Interviewer: The target is a DUF35 domain-containing protein from Burkholderiales: MTANDGETQEWQKCAHCGRAIPAMPRYPRAICDVCCALLTDASGRRVAFVNEDAFGGLTGFYVGTEPPEPYLLHECFIGAAVFHAQEGRFGGVVVQADLP

The starting antibody Fv, numbered sequentially along its heavy (H:) and light (L:) chains, is: VH: DVQLVESGGGLVQPGGSRKLSCAASGFTFSDYDMHWVRQAPEKGLEWVAYILFTGSEKYYADTVKGRFTISRDNPKNTLFLQMTSLRSEDTAMYYCARENVDERYDDDWLDVWGAGTTVTVSS VL: DIQLTQSPASLAVSLGQRVTISCRASESLGSLGIYKLQWYQQKPGQPPKLLIYAASNLESGVPARFSGSGSGTDFSLNIHPVEEDDIAMYFCQQSKGGTETFGGGTKLEIK

Predicted starting complex, target first:
């Protein structure tokens, strides 16, 4: 069996930058990890999200703060583009572009 | 009008097998995640299984894992539940249910239910 | 699996009174103000019908006398004023993650 040619991996494009990412049929507008590293609040402060299973899910925080300053919204931004962070149905963090 | 119609229930002996069908109409079936939910006589609701709208992802309740298989035939607008190694505690009304899909917030609620089909496991 | 505990198991009230049904989860059902908890009504001989989604949102076509509240692990369904049409079983349901569970149900009767 040839590698890659025998694989059934489906692919989709990052909804922000167009980079190929593994297909997530439930999350067709997901963005890649590189774009996730650019997320901000409405004022332009960098934010990040993690999944903390002990507290039942998604936790947001302002990047570079110690102790972590909480970010209590799931809405987030890259410039004028709007995204929403969510706990994936199958685990992990998923960030999707809003519908146009 | 949106409709789900289950079939394939009936009497079966312990250890037996049965395949349930759910015919969907009035909506684009291949856009929706689907579930099976059961209800034993005079009891509450028990979630049984989930299948992604493409059919590529499936999840099961611990009580049925390894014995039941959910599947779908999107061109035929049909959901299935293959049941094997049936036990008396599997006796129930089996409902198929459509999950609402809201891609924005990943909202997961069962907005359309069928009338159900009864499986009775009895020796 | 997340377990849901409903209380009371049954109750009987007079027409026009307020009913509160409780649902407690074994772990938090969400974060960032979004809680994946639904309420369903099931009348005798019928399949369940969605009333409330995401803890507090009223499904289209459901009367405004139904409301949901709560966060984290503790949720409530309120009915006020109770009408004869409300005789039914009521179930909470969590939709967090890839598995789902229902509460044990609450039977509402009119005395």
């Amino acid at each position: 069996m040839t590698a890659n040619d025998g694989e059934t991996q489906e692919w989709q494009k990052c909804a922000h930058c167009g980079r190929a990412i593994p297909a997530m049929p439930r999350y067709p507008r997901a963005i890649c990890d590189v774009c996730c590293a650019l997320l901000t609040d409405a004022s332009g402060r960098r934010v990040a999200f993690v999944n903390e299973d002990a507290f039942g899910g998604l936790t947001g925080f302002y990047v570079g703060t110690e102790p972590p300053e909480p970010y209590l919204l799931h809405e987030c931004f890259i410039g004028a583009a709007v995204f929403h962070a969510q706990e994936g149905r199958f685990g992990g963090v998923v960030v999707q572009a809003d519908l146009p | 009008d949106v409709q789900l119609v289950e079939s394939g229930g009936g009497l079966v002996q312990p250890g037996g097998s049965r395949k349930l069908s759910c015919a969907a109409s009035g909506f684009t079936f291949s856009d929706y995640d689907m579930h099976w939910v059961r209800q034993a006589p005079e009891k509450g609701l028990e979630w049984v299984a989930y299948i992604l709208f493409t059919g590529s992802e499936k999840y099961y309740a611990d009580t049925v894992k390894g014995r039941f298989t959910i599947s779908r035939d999107n061109p035929k607008n049909t959901l299935f539940l293959q049941m094997t190694s049936l036990r008396s505690e599997d006796t129930a009304m089996y409902y198929c249910a459509r999950e609402n899909v809201d891609e924005r917030y990943d909202d997961d609620w069962l907005d359309v239910w069928g009338a159900g089909t009864t499986v009775t496991v009895s020796s | 699996d997340i377990q849901l505990t409903q209380s009371p198991a049954s109750l009987a009230v007079s027409l026009g009174q307020r009913v509160t049904i409780s649902c407690r989860a074994s772990e938090s059902l969400g974060s960032l103000g979004i809680y994946k908890l639904q309420w369903y009504q099931q009348k005798p001989g019928q399949p369940p019908k969605l009333l409330i989604y995401a803890a507090s949102n009223l499904e289209s076509g459901v009367p405004a006398r139904f409301s949901g509240s709560g966060s984290g692990t503790d949720f409530s369904l309120n009915i006020h004023p109770v009408e004869e049409d409300d005789i039914a079983m009521y179930f909470c349901q969590q939709s967090k993650g890839g598995t789902e569970t229902f509460g044990g149900g609450t039977k509402l009767e009119i005395k």

Designer: Every structure and binding outcome here is predicted rather than measured.

Interviewer: The first variant makes the swaps H:Tyr50→Glu, H:Tyr105→Phe and L:Ser28→Arg. H:Tyr50 rests against the target's Arg89 and Phe90, H:Tyr105 against His74 and His84, and L:Ser28 has no stable contact. Would this hurt the binder's grip?

Designer: Yes, predicted binding weakens, and no reliable pose emerges. Losing the ring beside Phe90 is one possible cause.

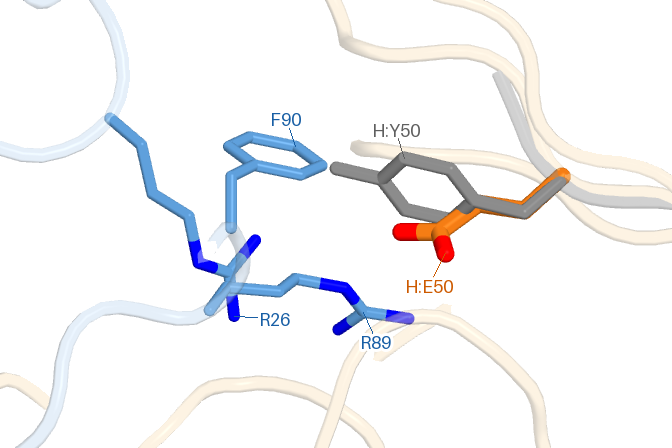
H:Tyr50→Glu overlaid on the earlier pose near Arg26, Arg89 and Phe90, with the old side chain gray, the new orange and target residues blue. These views use one predicted model apiece and draw its polar contacts as dashes; the text counts only contacts that most of the models share.

Interviewer: Next come H:Tyr50→Arg, H:Tyr59→Arg and H:Asp106→Ser. Both tyrosines touch Phe90, while H:Asp106 pairs with Arg26 and hydrogen-bonds to Tyr27 and Gln86. True or false: binding weakens.

Designer: True, as predicted, and the pose is again uncertain. Added positive charge near the target's arginines may be repelled.

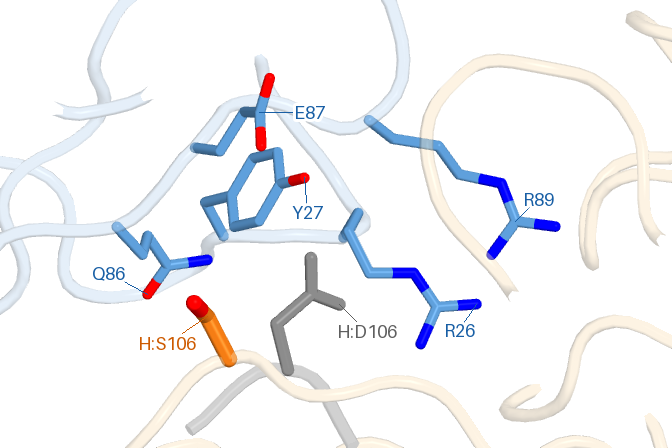
H:Asp106→Ser near Arg26, Tyr27, Gln86 and Arg89.

Interviewer: Suppose the design acquires H:Leu52→Phe, H:Glu103→Asp and H:Arg104→Tyr. H:Leu52 grazes Arg26, H:Arg104 grazes His84 and Gln86, and H:Glu103 touches Pro28, pairs with Arg29 and makes a backbone bond to Gln96. Which way does binding move?

Designer: Probably nowhere; the prediction stays about flat. The phenylalanine meets Pro25 and Arg26, and the tyrosine reaches His74 and His84, but the aspartate keeps only the Arg29 salt bridge. Gains and losses may cancel, and the starting design stays.

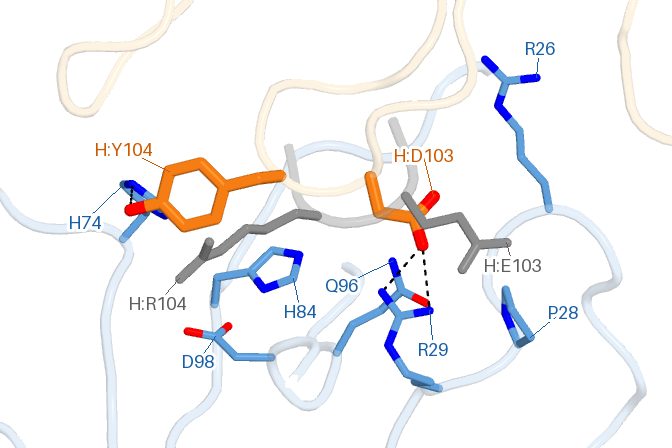
H:Glu103→Asp and H:Arg104→Tyr near Arg29, His74 and His84.

Interviewer: How do H:Tyr50→Glu, H:Glu57→Met and L:Gly30→Gln alter the interaction? Both heavy-chain residues lie against Phe90, and the glycine brushes Gly56.

Designer: The predicted interaction is diminished, with no dependable pose. Every variant with a charge at H:50 has fared this way, suggesting that Phe90 prefers an aromatic neighbour.

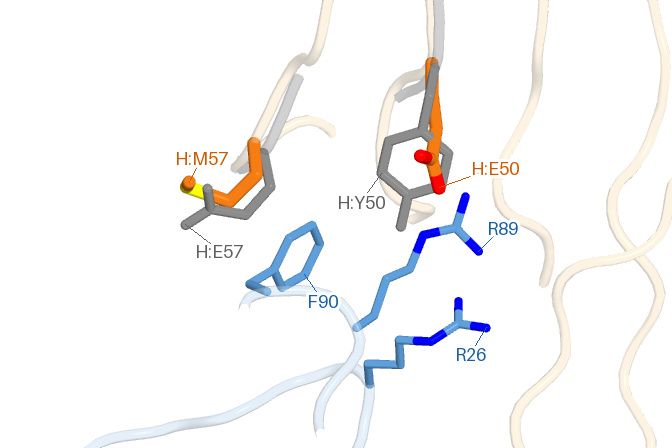
H:Tyr50→Glu and H:Glu57→Met overlaid on the earlier pose near Arg89 and Phe90.

Interviewer: H:Asp108, in CDR-H3, forms a salt bridge with Arg89, and L:Ser31, in CDR-L1, touches Leu58. Where does a variant with H:Asp108→Val and L:Ser31→Gly stand?

Designer: Ahead in predicted binding, so it becomes the working design. Valine packs against Arg89, whose long side chain offers a nonpolar surface as well as charge. Glycine only skims the target, but may let its loop settle, since L:Ser28 now hydrogen-bonds to the Gly56 backbone.

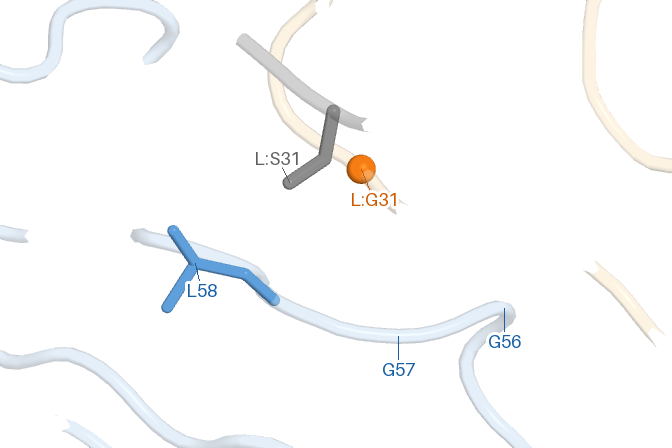
L:Ser31→Gly beside Gly56, Gly57 and Leu58.

Interviewer: Would H:Ser56→Thr, L:Ile34→Val and L:Lys96→Arg hurt the grip? The serine has no lasting contact, the isoleucine touches His74, and the lysine now pairs with Asp53 and leans on Glu87.

Designer: No, predicted binding improves, and all three carry forward. Threonine stays clear of the target and valine eases away from His74. Arginine forms salt bridges with both Asp53 and Glu87 and hydrogen-bonds to Asn51. Its broad, charged tip can serve several partners, making it the likeliest contributor.

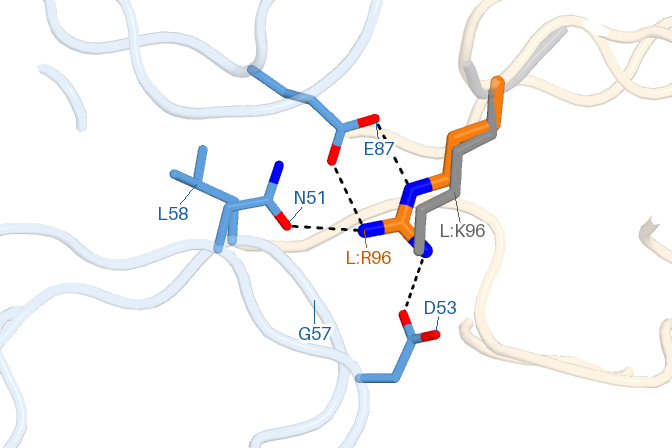
L:Lys96→Arg among Asn51, Asp53 and Glu87.

Interviewer: H:Glu103 pairs with Arg29, and H:Tyr105 lies against His74 and His84. True or false: H:Glu103→Met with H:Tyr105→Phe makes a weaker binder.

Designer: True, it is predicted to be weaker. Phenylalanine keeps both histidine contacts. Methionine touches Arg26 and bonds to Gln86 through its backbone, but gives up the Arg29 salt bridge, which may be the cost.

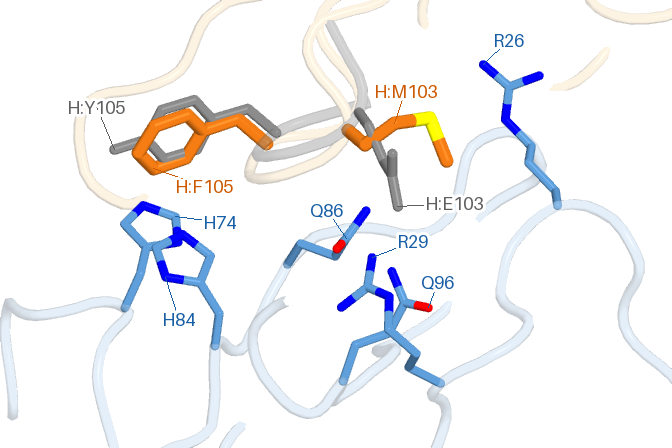
H:Glu103→Met and H:Tyr105→Phe near Arg26, Arg29, His74 and His84.

Interviewer: H:Tyr50 now rests on Phe90, and L:Ser95 just reaches Arg89. If the working design acquires H:Tyr50→Phe and L:Ser95→Trp, where does binding go?

Designer: Downward, the prediction says. Both new rings pack against Arg89 and the Phe90 contact survives, though H:Leu52 loses a contact with Arg26. The contacts don't clearly explain the drop.

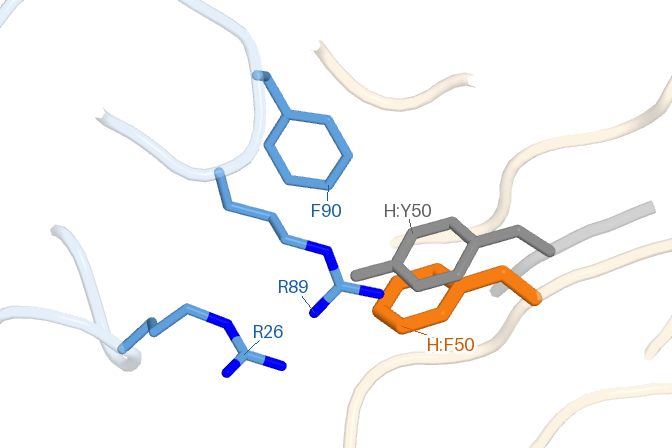
H:Tyr50→Phe near Arg26, Arg89 and Phe90.

Interviewer: How do H:Phe53→Trp, L:Ser95→Trp and L:Glu100→Gln alter the interaction? H:Phe53 sits on Pro25, L:Ser95 grazes Arg89, and L:Glu100 forms a salt bridge with that arginine.

Designer: It is greatly diminished in the prediction. The H:53 tryptophan covers Pro25 and Arg26, and the other meets Arg89, but glutamine makes no stable contact and H:Thr54 leaves Pro25. Extra bulk and lost negative charge could both contribute.

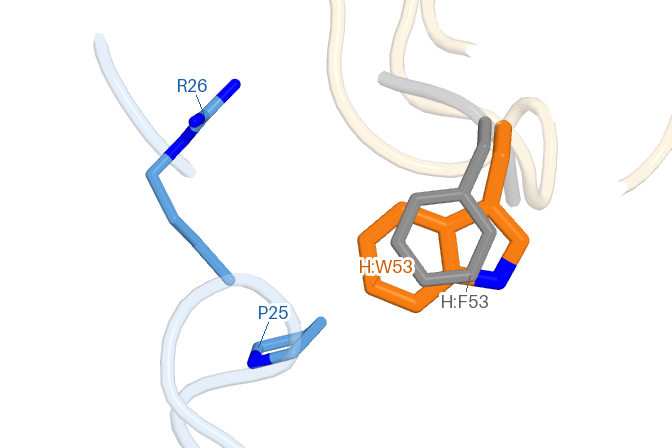
H:Phe53→Trp near Pro25 and Arg26, with the old binder overlaid on the new pose.

Interviewer: Where do H:Val101→Phe and H:Asp106→Gly leave the binder? The valine brushes Arg26. The aspartate pairs with Arg26, and both packs against and hydrogen-bonds to Tyr27 and Arg89.

Designer: Ahead in predicted binding, and this becomes the working design. Phenylalanine still only brushes Arg26, and glycine merely skims Gln86, while L:Lys36 gains a salt bridge with Glu87. Shedding so many contacts hardly explains a gain, though glycine may let CDR-H3 sit more comfortably.

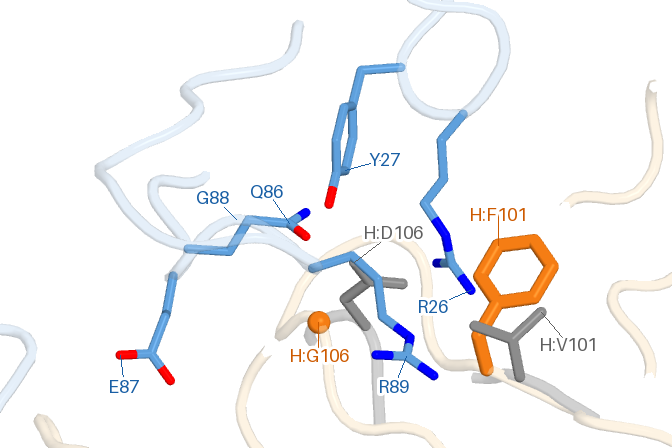
H:Val101→Phe and H:Asp106→Gly near Arg26, Tyr27, Gln86 and Arg89.

Interviewer: Would H:Thr54→Ser, H:Glu103→Gly and H:Arg104→Lys hurt the grip? The threonine touches Pro25. The glutamate pairs with Arg29 and makes backbone bonds to Gln86 and Gln96, and the arginine lies on His84 and pairs with Asp98.

Designer: Yes, binding is expected to weaken. The backbone bonds and His84 contact remain, but both salt bridges go and serine loses Pro25. Each shorter side chain drops a contact, and the losses may add up.

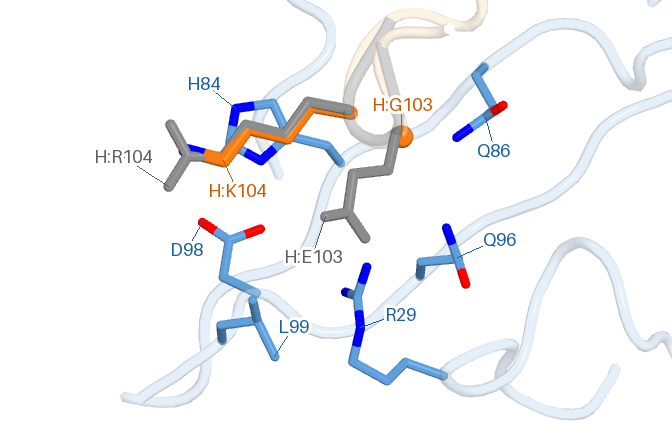
H:Glu103→Gly and H:Arg104→Lys near Arg29, His84 and Asp98.

Interviewer: Now take H:Arg104→Tyr, H:Asp107→Ala and L:Glu100→Asp. H:Arg104 engages His84 and Asp98, H:Asp107 has no regular partner, and L:Glu100 pairs with Arg89. True or false: binding weakens.

Designer: False, predicted binding strengthens, so these swaps join the working design. Tyrosine packs against His84 and Asp98 and hydrogen-bonds to the Leu99 backbone. Alanine stays out of contact, aspartate scarcely reaches Arg89, and L:Arg96 loses Asp53. The ring's fit may help, but the same swap brought no net gain with other partners earlier.

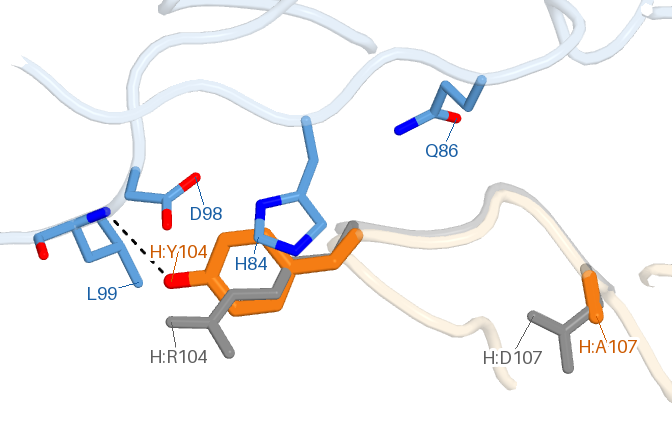
H:Arg104→Tyr and H:Asp107→Ala near His84, Asp98 and Leu99.

Interviewer: H:Asp33, in CDR-H1, pairs with Arg26, and L:Gly31 skims Gly56 and Leu58. Given H:Asp33→Asn and L:Gly31→Ala, which way does binding move?

Designer: Sharply downward in the prediction, with no trustworthy pose. Asparagine removes the charge facing Arg26, and alanine restores a side chain where glycine accompanied a gain. Either could be responsible.

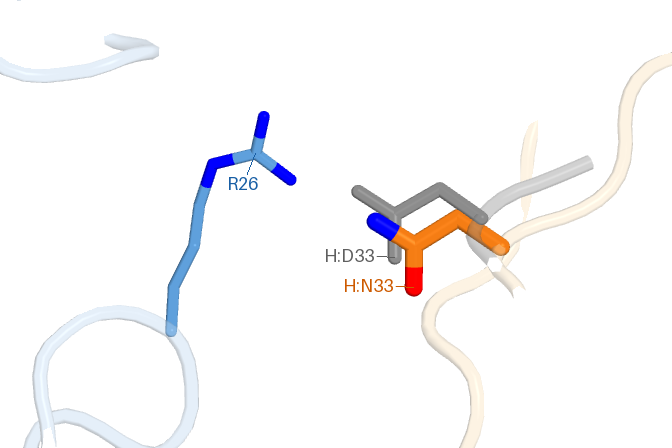
H:Asp33→Asn overlaid on the earlier pose beside Arg26.

Interviewer: How do H:Tyr104→Asn and H:Tyr105→Arg alter the interaction? H:Tyr104 contacts His84, Asp98 and Leu99, and H:Tyr105 spans His74 and His84.

Designer: The modelled interaction is much diminished. Asparagine hydrogen-bonds to His84 and Asp98 but loses Leu99, and arginine keeps only His74. CDR-L1 also loses hydrogen bonds to Gly56 and His74. Polar replacements seem a poor substitute for rings against these histidines.

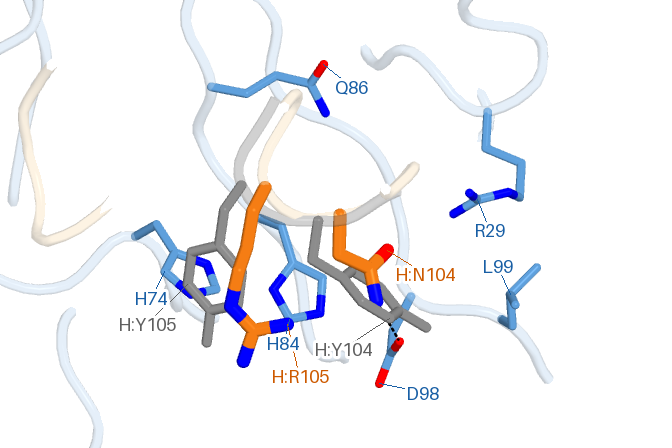
H:Tyr104→Asn and H:Tyr105→Arg near His74, His84, Asp98 and Leu99.

Interviewer: H:Phe53 covers Pro25 and Arg26, while L:Gly30 lightly touches Gly56, Gly57, Leu58 and Glu87. Where does H:Phe53→Tyr with L:Gly30→Leu stand?

Designer: Far behind in predicted binding. Tyrosine hydrogen-bonds to the Pro25 backbone but leaves Arg26, and leucine finds no stable partner. H:Tyr104 also loses Asp98 and Leu99, and H:Tyr105 loses His84, so the larger side chains may shift the whole fit.

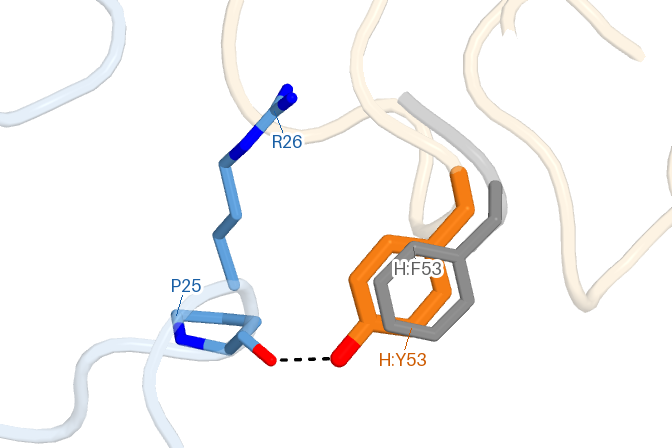
H:Phe53→Tyr beside Pro25 and Arg26.

Interviewer: Would H:Tyr59→Phe, H:Tyr104→Phe and L:Gly98→Thr hurt the grip? H:Tyr59 rests on Phe90, L:Gly98 grazes it, and H:Tyr104 contacts His84, Asp98 and Leu99.

Designer: No, predicted binding holds about steady, and the working design stays. The H:59 ring and the threonine both pack against Phe90, while H:104 keeps only His84. The rings may matter more than their hydroxyls, unless threonine offsets a loss.

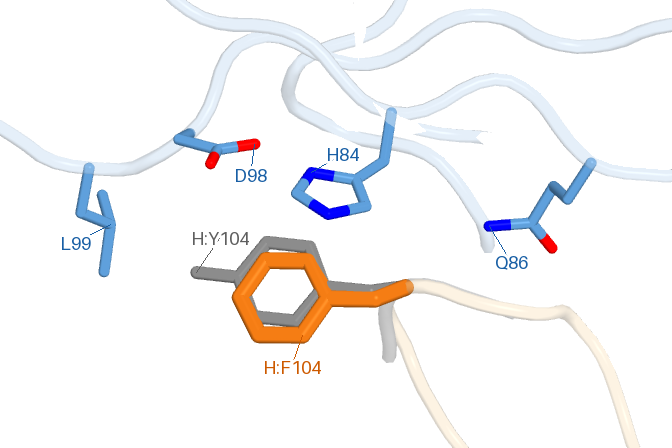
H:Tyr104→Phe near His84, Asp98 and Leu99.

Interviewer: Which design is best overall?

Designer: The working design, carrying H:Ser56→Thr, H:Val101→Phe, H:Arg104→Tyr, H:Asp106→Gly, H:Asp107→Ala, H:Asp108→Val, L:Ser31→Gly, L:Ile34→Val, L:Lys96→Arg and L:Glu100→Asp. It is predicted to bind far better than the start, with a confidently modelled interface: VH: DVQLVESGGGLVQPGGSRKLSCAASGFTFSDYDMHWVRQAPEKGLEWVAYILFTGTEKYYADTVKGRFTISRDNPKNTLFLQMTSLRSEDTAMYYCARENFDEYYGAVWLDVWGAGTTVTVSS VL: DIQLTQSPASLAVSLGQRVTISCRASESLGGLGVYKLQWYQQKPGQPPKLLIYAASNLESGVPARFSGSGSGTDFSLNIHPVEEDDIAMYFCQQSRGGTDTFGGGTKLEIK

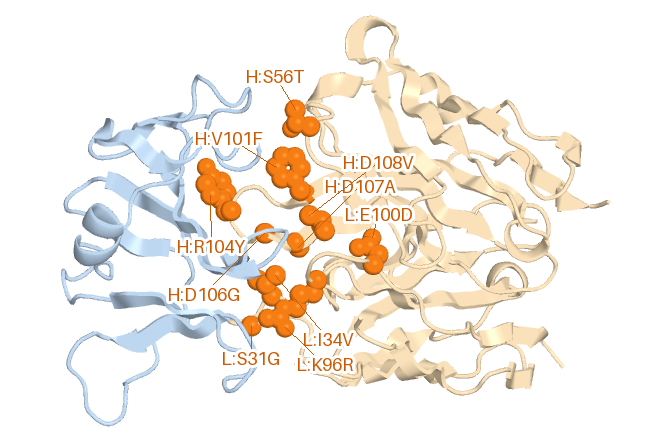
The final complex, with the target pale blue, the binder pale orange and side chains that differ from the start as orange spheres.

Interviewer: What does this target want from a binder?

Designer: The predictions favor selected charge pairs with aromatic packing around them, though swaps always came in groups, so individual roles are inferred. Acids at H:33, H:99 and H:103 meet the target's Arg26, Arg89 and Arg29, while L:Arg96 and L:Lys36 meet Glu87. Rings suit H:50 and H:59 against Phe90, H:53 against Pro25, and H:104 and H:105 against the histidines. L:Leu32 nestles against Phe49, Leu58, Leu72 and His74. Not every salt bridge is needed, since glycine at H:106 and valine at H:108 both came with gains.

The predictions argue against replacing H:Tyr50, neutralizing H:33, H:103 or L:100, enlarging H:Phe53, putting tryptophan at L:95, or adding side chains to the glycines at L:30 and L:31.